A phenylalanine on one of the helices of the target, octopus Glutaredoxin-C4, marked the site studied here. Around it lay a helix near the N-terminus, a short strand and the end of the chain. The binder was a nanobody of 118 residues. All structures and outcomes were computed, so statements about binding describe the predicted quality of the interface and were not tested by experiment.

Target sequence: MGNIEELVLSKINSKKVVIFSKSFCPFCSKAKQAFKDHIGSIITPDDYEVMELEDHPDAEKILDYLLDFTGSRTVPRVFINGVCIGGGDETVRLNCAGDLRRQLEM

Starting nanobody sequence: QVQLQESGGGLVQAGGSLRLSCAGSGRTSSINVMAWFRQAPGKEREFVSSIHIKFGMTVYRDSVKGRFTIARDNAANAVYLQMNSLKPEDTAVYYCAAQLRGSVPLYWGQGTQVTVSS

Computed backbone of the complex, before any changes:
């Protein structure tokens, strides 16, 4: 589906940080908190966007495209500067190691 | 499974231009995203630009927007970075990187030096 590919790619490229998420998911909450720790210092609120999928009419198609793109359809799917960095566990590990700050200072 | 080779670096006066190229070999049909990063002496490596290979959508760090252009040459399995209006702060080693479909870790080139004299 060209429309779904364009939707996802346009979103990914629209902000410095983009997270595909479900609002009730604990791993999504952890990933969001990792970025929120840097808002107001390294990045601004305008650099950060979350796309919540649980009520999106095309959620399954979006997740299928993210599977093709990143190797996983699980949420969260996290992108910095158009490049996937992984999911919630990867984001938290990078943040604890200081590597998330480094990628955001770009 | 993918190897990347940068070229086109060199010494240039401020205000000048350079074109960097990154040639891929191996399983290049699996490449989803190509990117340029740079690292100045004593600084952390930083993102410069990326391009989605299939759809051509691009991202640029703010400080290079309007001056740098990333593009893919599909016939050559390569990407290039056209750098115009170069400034001394653009001095760095520039690295090409690729993210493959279905995978997160990046493949890295060896880097090419860009030096912009004032």
């Amino acid at each position: 589906m060209g429309n779904i590919e364009e939707l996802v790619l346009s979103k990914i490229n629209s902000k410095k940080v983009v997270i595909f998420s479900k609002s009730f998911c604990p791993f999504c909450s952890k990933a969001k908190q990792a970025f929120k720790d840097h808002i107001g210092s390294i990045i601004t609120p305008d650099d950060y966007e979350v796309m919540e999928l649980e009520d999106h009419p095309d959620a399954e198609k979006i997740l299928d495209y993210l599977l093709d793109f990143t190797g996983s359809r699980t949420v969260p799917r996290v992108f910095i500067n158009g490049v996937c960095i992984g999911g919630g566990d990867e984001t938290v590990r990078l943040n604890c190691a200081g590597d998330l700050r480094r990628q955001l200072e770009m | 499974q993918v190897q990347l080779q940068e070229s086109g670096g060199g010494l240039v006066q401020a205000g000048g231009s350079l074109r960097l190229s990154c040639a891929g070999s191996g399983r290049t049909s699996s490449i989803n995203v190509m990117a340029w990063f740079r690292q100045a002496p004593g600084k952390e490596r930083e993102f410069v630009s990326s391009i989605h290979i299939k759809f051509g959508m691009t991202v640029y760090r703010d400080s290079v927007k309007g001056r740098f252009t990333i593009a893919r040459d599909n016939a050559a399995n390569a990407v290039y970075l056209q750098m115009n209006s170069l400034k001394p702060e653009d001095t760095a080693v520039y690295y090409c990187a690729a993210q493959l479909r279905g995978s997160v870790p990046l493949y890295w080139g060896q880097g090419t030096q860009v030096t912009v004299s004032s």

Residues were numbered sequentially along each chain, without an antibody numbering scheme. In the starting model, the binder's Asn32 hydrogen-bonded to the backbone of that phenylalanine, target Phe69. CDR2 lay against target Leu9, Phe69 and Asn81, CDR3 reached target Asp68, Cys84 and Ile85, and the framework met target Asn81 and Met106. All mutations were made in the binder, and each mutant was compared with the reference, the best design up to that point.

## Mutant 1: positions 52 and 102

Phenylalanine in place of His52 (CDR2), together with methionine in place of Gly102 (CDR3), was predicted to improve binding. The histidine had rested on target Phe69, whereas the phenylalanine settled against target Leu9, Ile12, Asn13 and Gly82, a partly hydrophobic patch. Gly102 had only grazed the target, but Met102 lay against target Asp68 and Gly71 and made backbone-to-backbone hydrogen bonds with Asp68 and Phe69. This comparison could not divide the credit, and both mutations entered the reference.

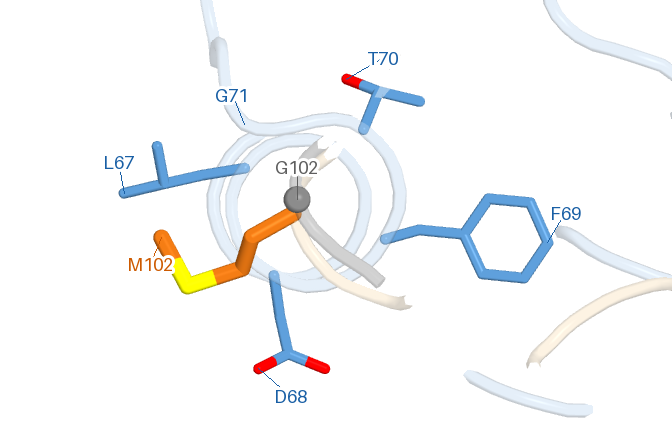
Methionine (orange) in place of Gly102 (gray), with target residues Leu67 to Gly71 (blue). The close-ups each come from a single predicted structure, whose polar contacts are dashed; a bond that most other predictions lack is treated as absent in the text.

## Mutant 2: position 101

With alanine in place of Arg101 in CDR3, predicted affinity fell sharply. The arginine had lain against target Asp68 and formed a salt bridge with it. The mutant could not be placed reliably on the target, which suggested that this charge pair helped anchor the loop. The reference kept arginine.

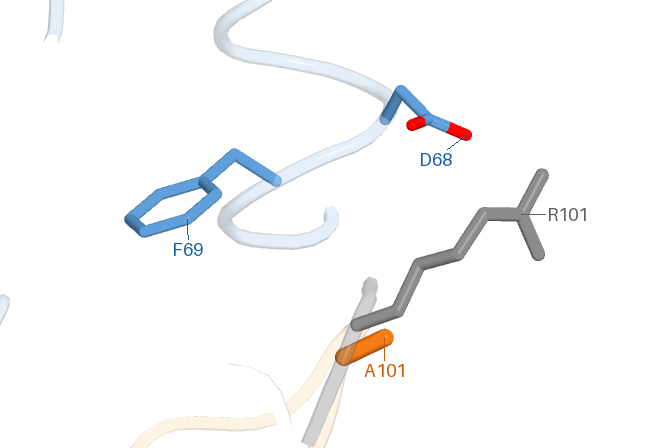
Alanine in place of Arg101, with target Asp68 and Phe69.

## Mutant 3: position 59

Serine in place of Val59 in CDR2 raised predicted affinity. Valine had contacted target Asn81, while serine only brushed target Asn13. Nearby, the backbone of binder Thr58 gained a hydrogen bond to that asparagine and binder Phe55 reached target Glu6, although several other contacts lapsed. Removing valine's branch may have let CDR2 sit more comfortably. Ser59 was carried forward.

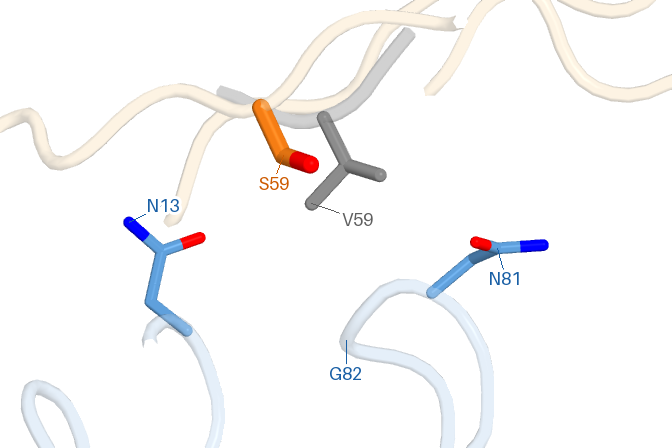
Serine in place of Val59, with target Asn13, Asn81 and Gly82.

## Mutant 4: positions 54 and 57

Phenylalanine in place of Lys54 and histidine in place of Met57, both in CDR2, were predicted to impair binding severely. Lys54 had formed a salt bridge with target Glu5, and Met57 had covered target Glu6, Leu9 and Ser10. No dependable pose emerged. Losing either the charge pair or the flexible nonpolar chain could have been responsible, and neither mutation was kept.

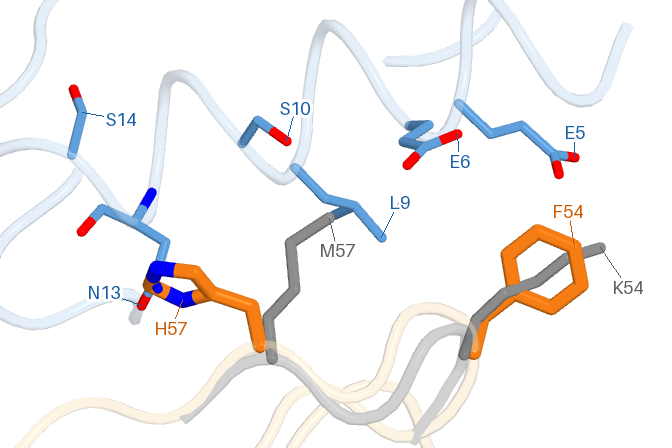
Phenylalanine in place of Lys54 and histidine in place of Met57, laid onto the reference pose beside target Glu5, Glu6, Leu9 and Ser10.

## Mutant 5: position 50

Glycine in place of Ser50 in CDR2 caused a large fall in predicted affinity. The serine had made only marginal contact with target Asn81, so the contacts did not explain why the mutant lacked a reliable pose. Glycine may have made the backbone too flexible. Serine stayed.

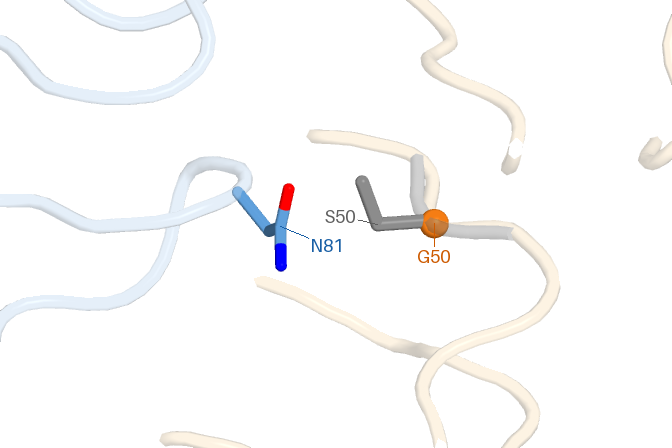
Glycine in place of Ser50, laid onto the reference pose beside target Asn81.

## Mutant 6: position 104

Predicted affinity dropped steeply with lysine in place of Val104 in CDR3. Valine had sat on target Cys84 and Ile85, and with lysine the binding mode became uncertain. A long, charged side chain was probably a poor match for this nonpolar stretch of strand, and the mutation was discarded.

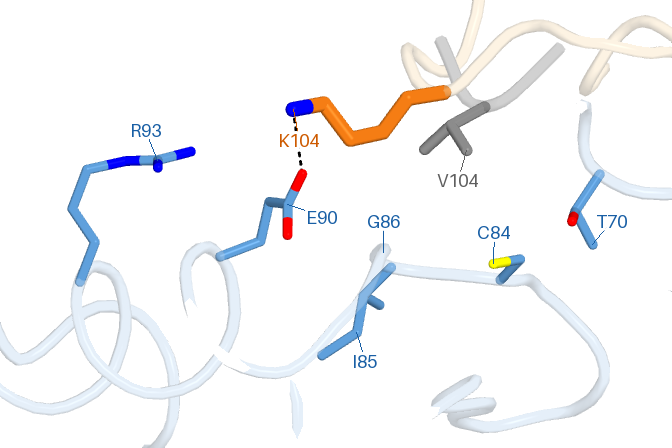
Lysine in place of Val104, with target Cys84, Ile85 and neighboring residues.

## Mutant 7: position 55

Histidine in place of Phe55 in CDR2 was predicted to improve binding. Phenylalanine had lain across target Glu5, Glu6 and Leu9. Histidine kept the contacts with Glu5 and Leu9 and hydrogen-bonded to Glu6, so a polar ring appeared to suit this acidic end of the helix. Binder Arg101 also gained a hydrogen bond to the backbone of target Asp68. The gain came despite a few lost contacts and the approach of binder Glu44 to the like-charged target Glu105. This mutant became the reference.

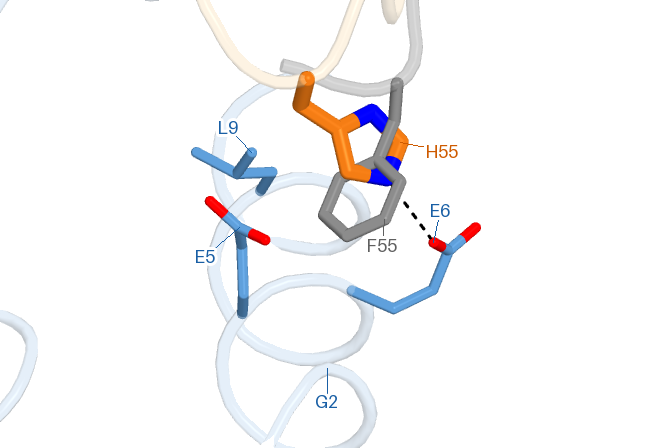
Histidine in place of Phe55, with target Glu5, Glu6 and Leu9.

## Mutant 8: position 52

Histidine in place of Phe52, the starting residue at this position, lowered predicted affinity greatly. In the reference, phenylalanine touched target Leu9, Ile12, Asn13 and Phe69. Histidine reached the same residues and even made hydrogen bonds to Asn13 and the backbone of target Gly82, but those from binder Asn32 and His55 disappeared. The largely hydrophobic patch seemed to prefer a nonpolar ring. This single mutation showed that Phe52 mattered in its own right, and it was retained.

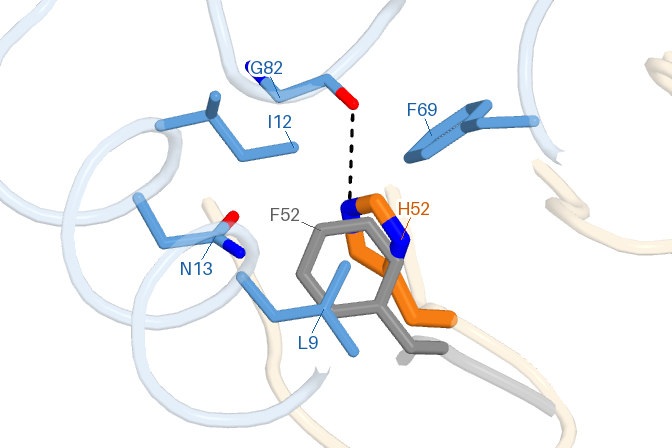
Histidine in place of Phe52, with target Leu9, Ile12, Asn13, Phe69 and Gly82.

## Mutant 9: position 57

Valine in place of Met57 was predicted to impair binding strongly. Methionine had extended over target Leu9 and Ser10, and the mutant found no well-defined position on the target. Because both residues are nonpolar, methionine's reach and flexibility were the likely difference. The reference was unchanged.

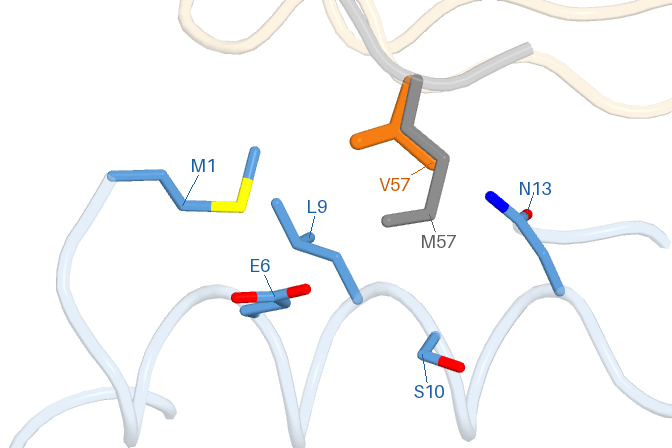
Valine in place of Met57, with target Glu6, Leu9, Ser10 and Asn13.

## Mutant 10: positions 57 and 59

When serine in place of Met57 was combined with valine in place of Ser59, predicted affinity fell a long way. Ser57 gave up target Leu9 and Ser10 and scarcely reached target Asn13, while position 59 moved its contact from Asn13 to target Asn81. Binder Arg101 also lost its hydrogen bond to the backbone of target Asp68. Either mutation could have contributed, and both were dropped.

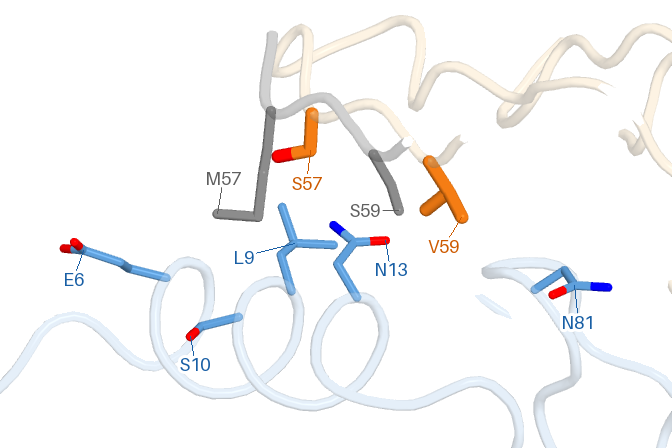
Serine in place of Met57 and valine in place of Ser59, with target Leu9, Ser10, Asn13 and Asn81.

## Mutant 11: position 103

Arginine in place of Ser103 in CDR3 left predicted affinity essentially unchanged. Serine had just skimmed target Thr70, and arginine made no consistent contact. The side chain probably faced solvent, where size and charge mattered little. The reference kept serine.

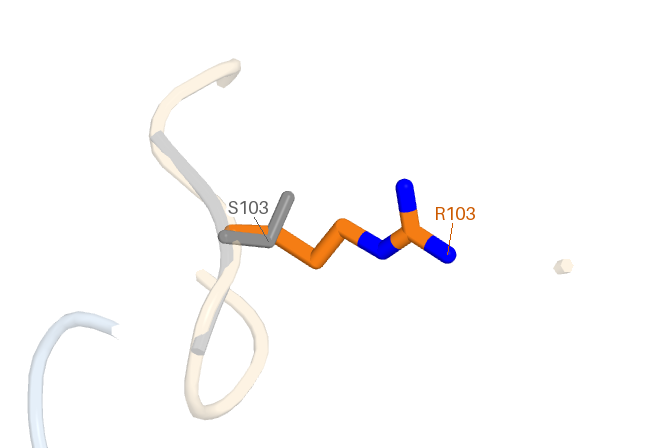
Arginine in place of Ser103, with no target residue close enough to be drawn.

## Mutant 12: positions 99 and 102

Tyrosine in place of Gln99, with serine in place of Met102, was predicted to impair binding heavily. Gln99 had rested on target Val83 and hydrogen-bonded to the backbone of target Cys84, while Met102 had covered target Gly71. With both CDR3 residues changed, no credible pose remained, and their effects could not be separated. Neither mutation was adopted.

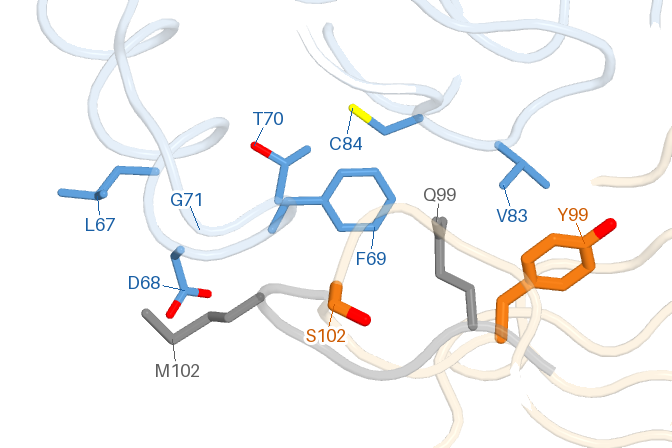
Tyrosine in place of Gln99 and serine in place of Met102, with target Gly71, Val83, Cys84 and neighboring residues.

## Mutant 13: position 106

A steep fall in predicted affinity followed from tyrosine in place of Leu106 in CDR3. Leucine had made an aliphatic contact with target Val83, and the mutant could not be modelled on the target with confidence. The larger, more rigid ring may not have fitted there. Leucine was retained.

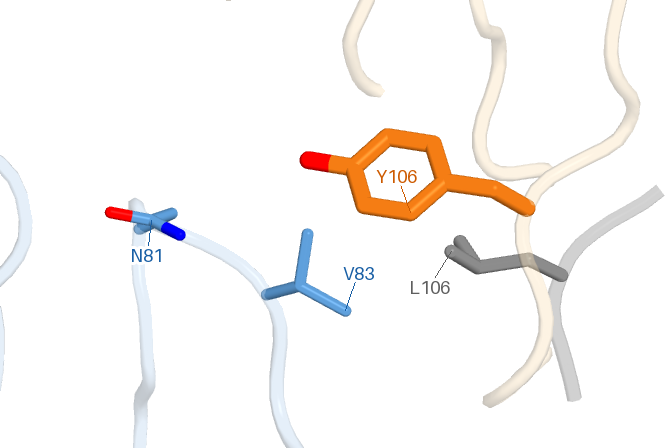
Tyrosine in place of Leu106, with target Asn81 and Val83.

## Mutant 14: position 32

Leucine in place of Asn32 in CDR1 reduced predicted affinity greatly. Both side chains touched target Phe69, but only asparagine could hydrogen-bond to its backbone. The bond from binder His55 to target Glu6 was lost as well. Since the two residues are similar in size, the amide appeared to be what counted, and Asn32 stayed.

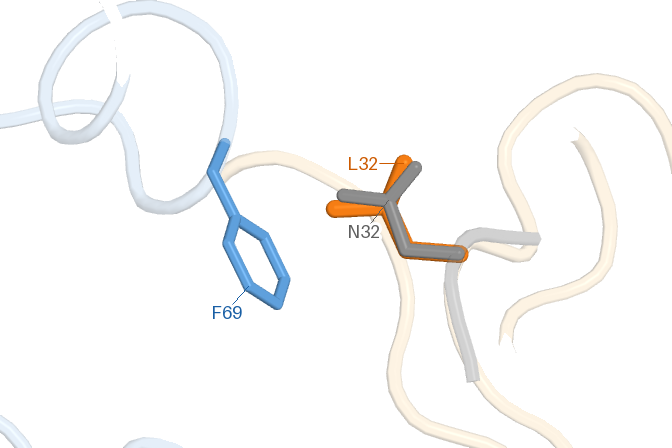
Leucine in place of Asn32, with target Phe69.

## Mutant 15: position 59

On its own, valine in place of Ser59 was predicted to impair binding severely. Serine by then lay against target Asn13, and the mutant had no reliable pose. This agreed in direction with mutant 3 and showed that valine alone could have accounted for the fall in mutant 10. The reference kept serine.

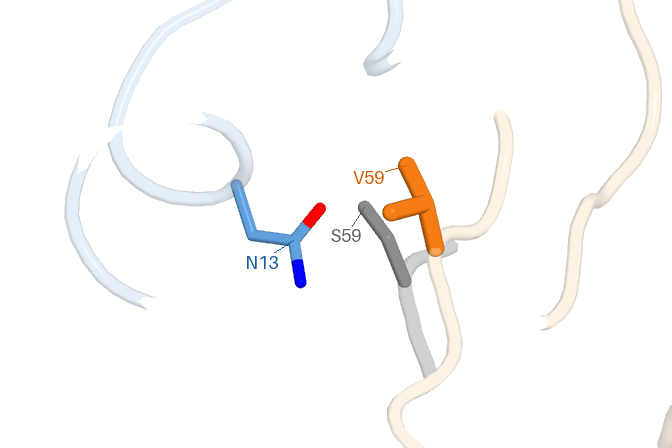
Valine in place of Ser59, with target Asn13.

## Mutant 16: positions 55 and 57

Predicted affinity fell with alanine in place of His55 and glycine in place of Met57. Ala55 lost the hydrogen bond to target Glu6 and only grazed target Leu9, while Gly57 lost Leu9 and target Ser10. A new salt bridge between binder Glu44 and target Arg102 did not compensate. Together the small residues presumably left too much of the helix uncovered, and neither was kept.

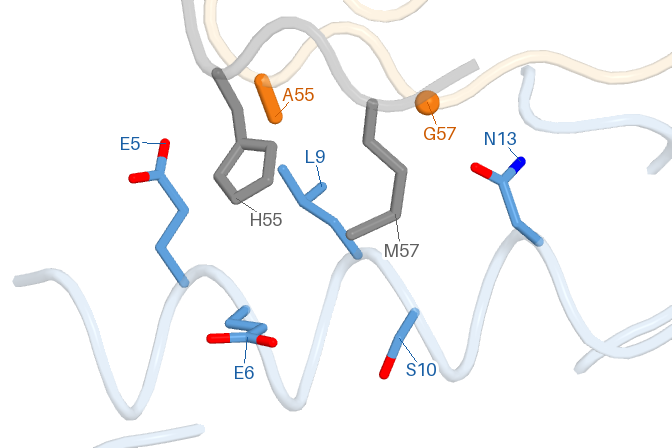
Alanine in place of His55 and glycine in place of Met57, with target Glu5, Glu6, Leu9 and Ser10.

## Mutant 17: position 99

Phenylalanine in place of Gln99 was predicted to impair binding. The nanobody adopted a different pose, with position 99 against target Leu9 and Ser10 instead of target Val83 and Cys84. Phenylalanine's side chain could not reproduce the hydrogen bond to the Cys84 backbone, which may have helped fix the original orientation. Glutamine remained.

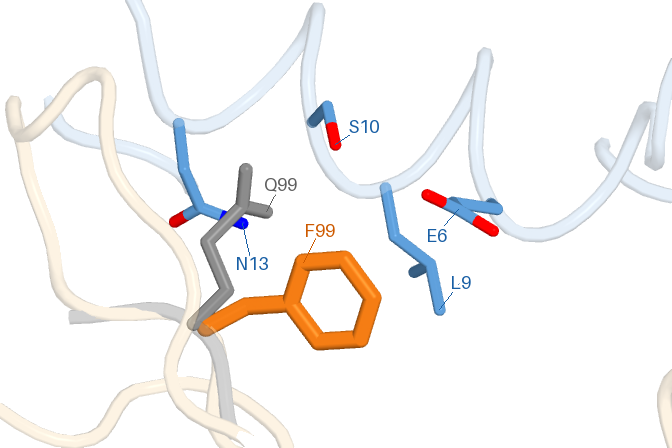
Phenylalanine in place of Gln99, with the reference binder laid onto the new pose beside target Glu6, Leu9, Ser10 and Asn13.

## Mutant 18: position 59

Leucine in place of Ser59 made no appreciable difference to predicted affinity. It kept serine's contact with target Asn13 and added one with target Asn81, while binder Arg101 lost its hydrogen bond to the backbone of target Asp68. Neither size nor hydrophobicity therefore explained valine's poorer results, and its branching next to the backbone seemed a likelier cause. Serine stayed in the reference.

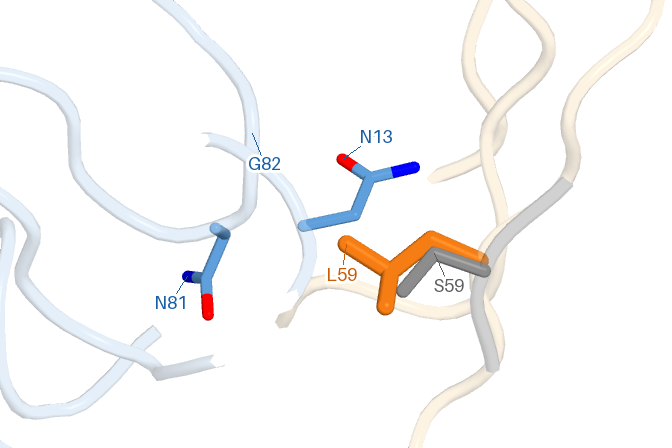
Leucine in place of Ser59, with target Asn13, Asn81 and Gly82.

## Mutant 19: position 55

With arginine in place of His55, predicted affinity declined sharply. Arginine still touched target Glu5 and Leu9, and both it and binder Lys54 formed salt bridges with Glu5. However, the hydrogen bond to target Glu6 was lost, as were those contacts joining binder Met57 to target Ser10 and binder Arg101 to the backbone of target Asp68. A compact polar ring apparently fitted better than a long cation, and histidine was retained.

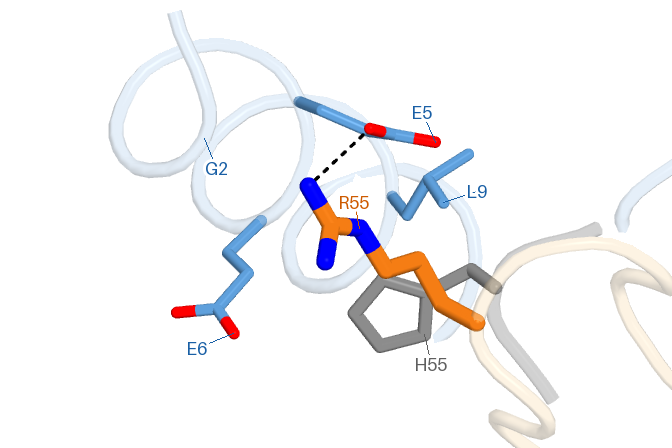
Arginine in place of His55, with target Glu5, Glu6 and Leu9.

## The final design and the target's preferences

The best design was mutant 7, which carried Phe52, His55, Ser59 and Met102. Its interface was modelled with confidence, and it was predicted to bind far better than the starting nanobody.

Final nanobody sequence: QVQLQESGGGLVQAGGSLRLSCAGSGRTSSINVMAWFRQAPGKEREFVSSIFIKHGMTSYRDSVKGRFTIARDNAANAVYLQMNSLKPEDTAVYYCAAQLRMSVPLYWGQGTQVTVSS

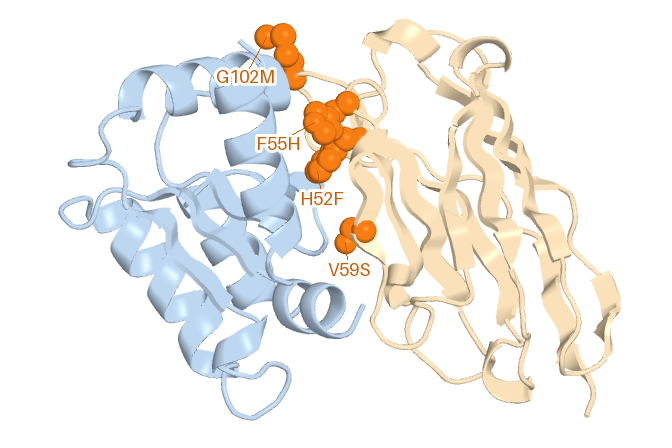
The final complex, with the target in pale blue, the binder in pale orange and the side chains that differ from the start as orange spheres.

In CDR2, the predictions favored a nonpolar aromatic ring at binder position 52, against target Leu9, Ile12 and Phe69. They also favored a hydrogen-bonding ring at 55 beside target Glu6 and a long, flexible nonpolar chain at 57 over target Leu9 and Ser10. Position 59 accepted serine or leucine.

Across CDR1 and CDR3, they favored amides at binder positions 32 and 99, bonded to the backbone of target Phe69 and Cys84 respectively, and arginine at 101, paired with target Asp68. Aliphatic residues at 104 and 106 suited target Ile85 and Val83. Position 103 tolerated arginine, and the contributions of binder Lys54 and Met102 were never isolated.

The predictions argued against glycine at binder position 50, histidine at 52, arginine at 55, valine at 57 or 59, lysine at 104 and tyrosine at 106. They also disfavored nonpolar replacements at 32, 99 and 101. Extra hydrogen bonds or salt bridges did not raise predicted affinity when they came at the expense of these established contacts.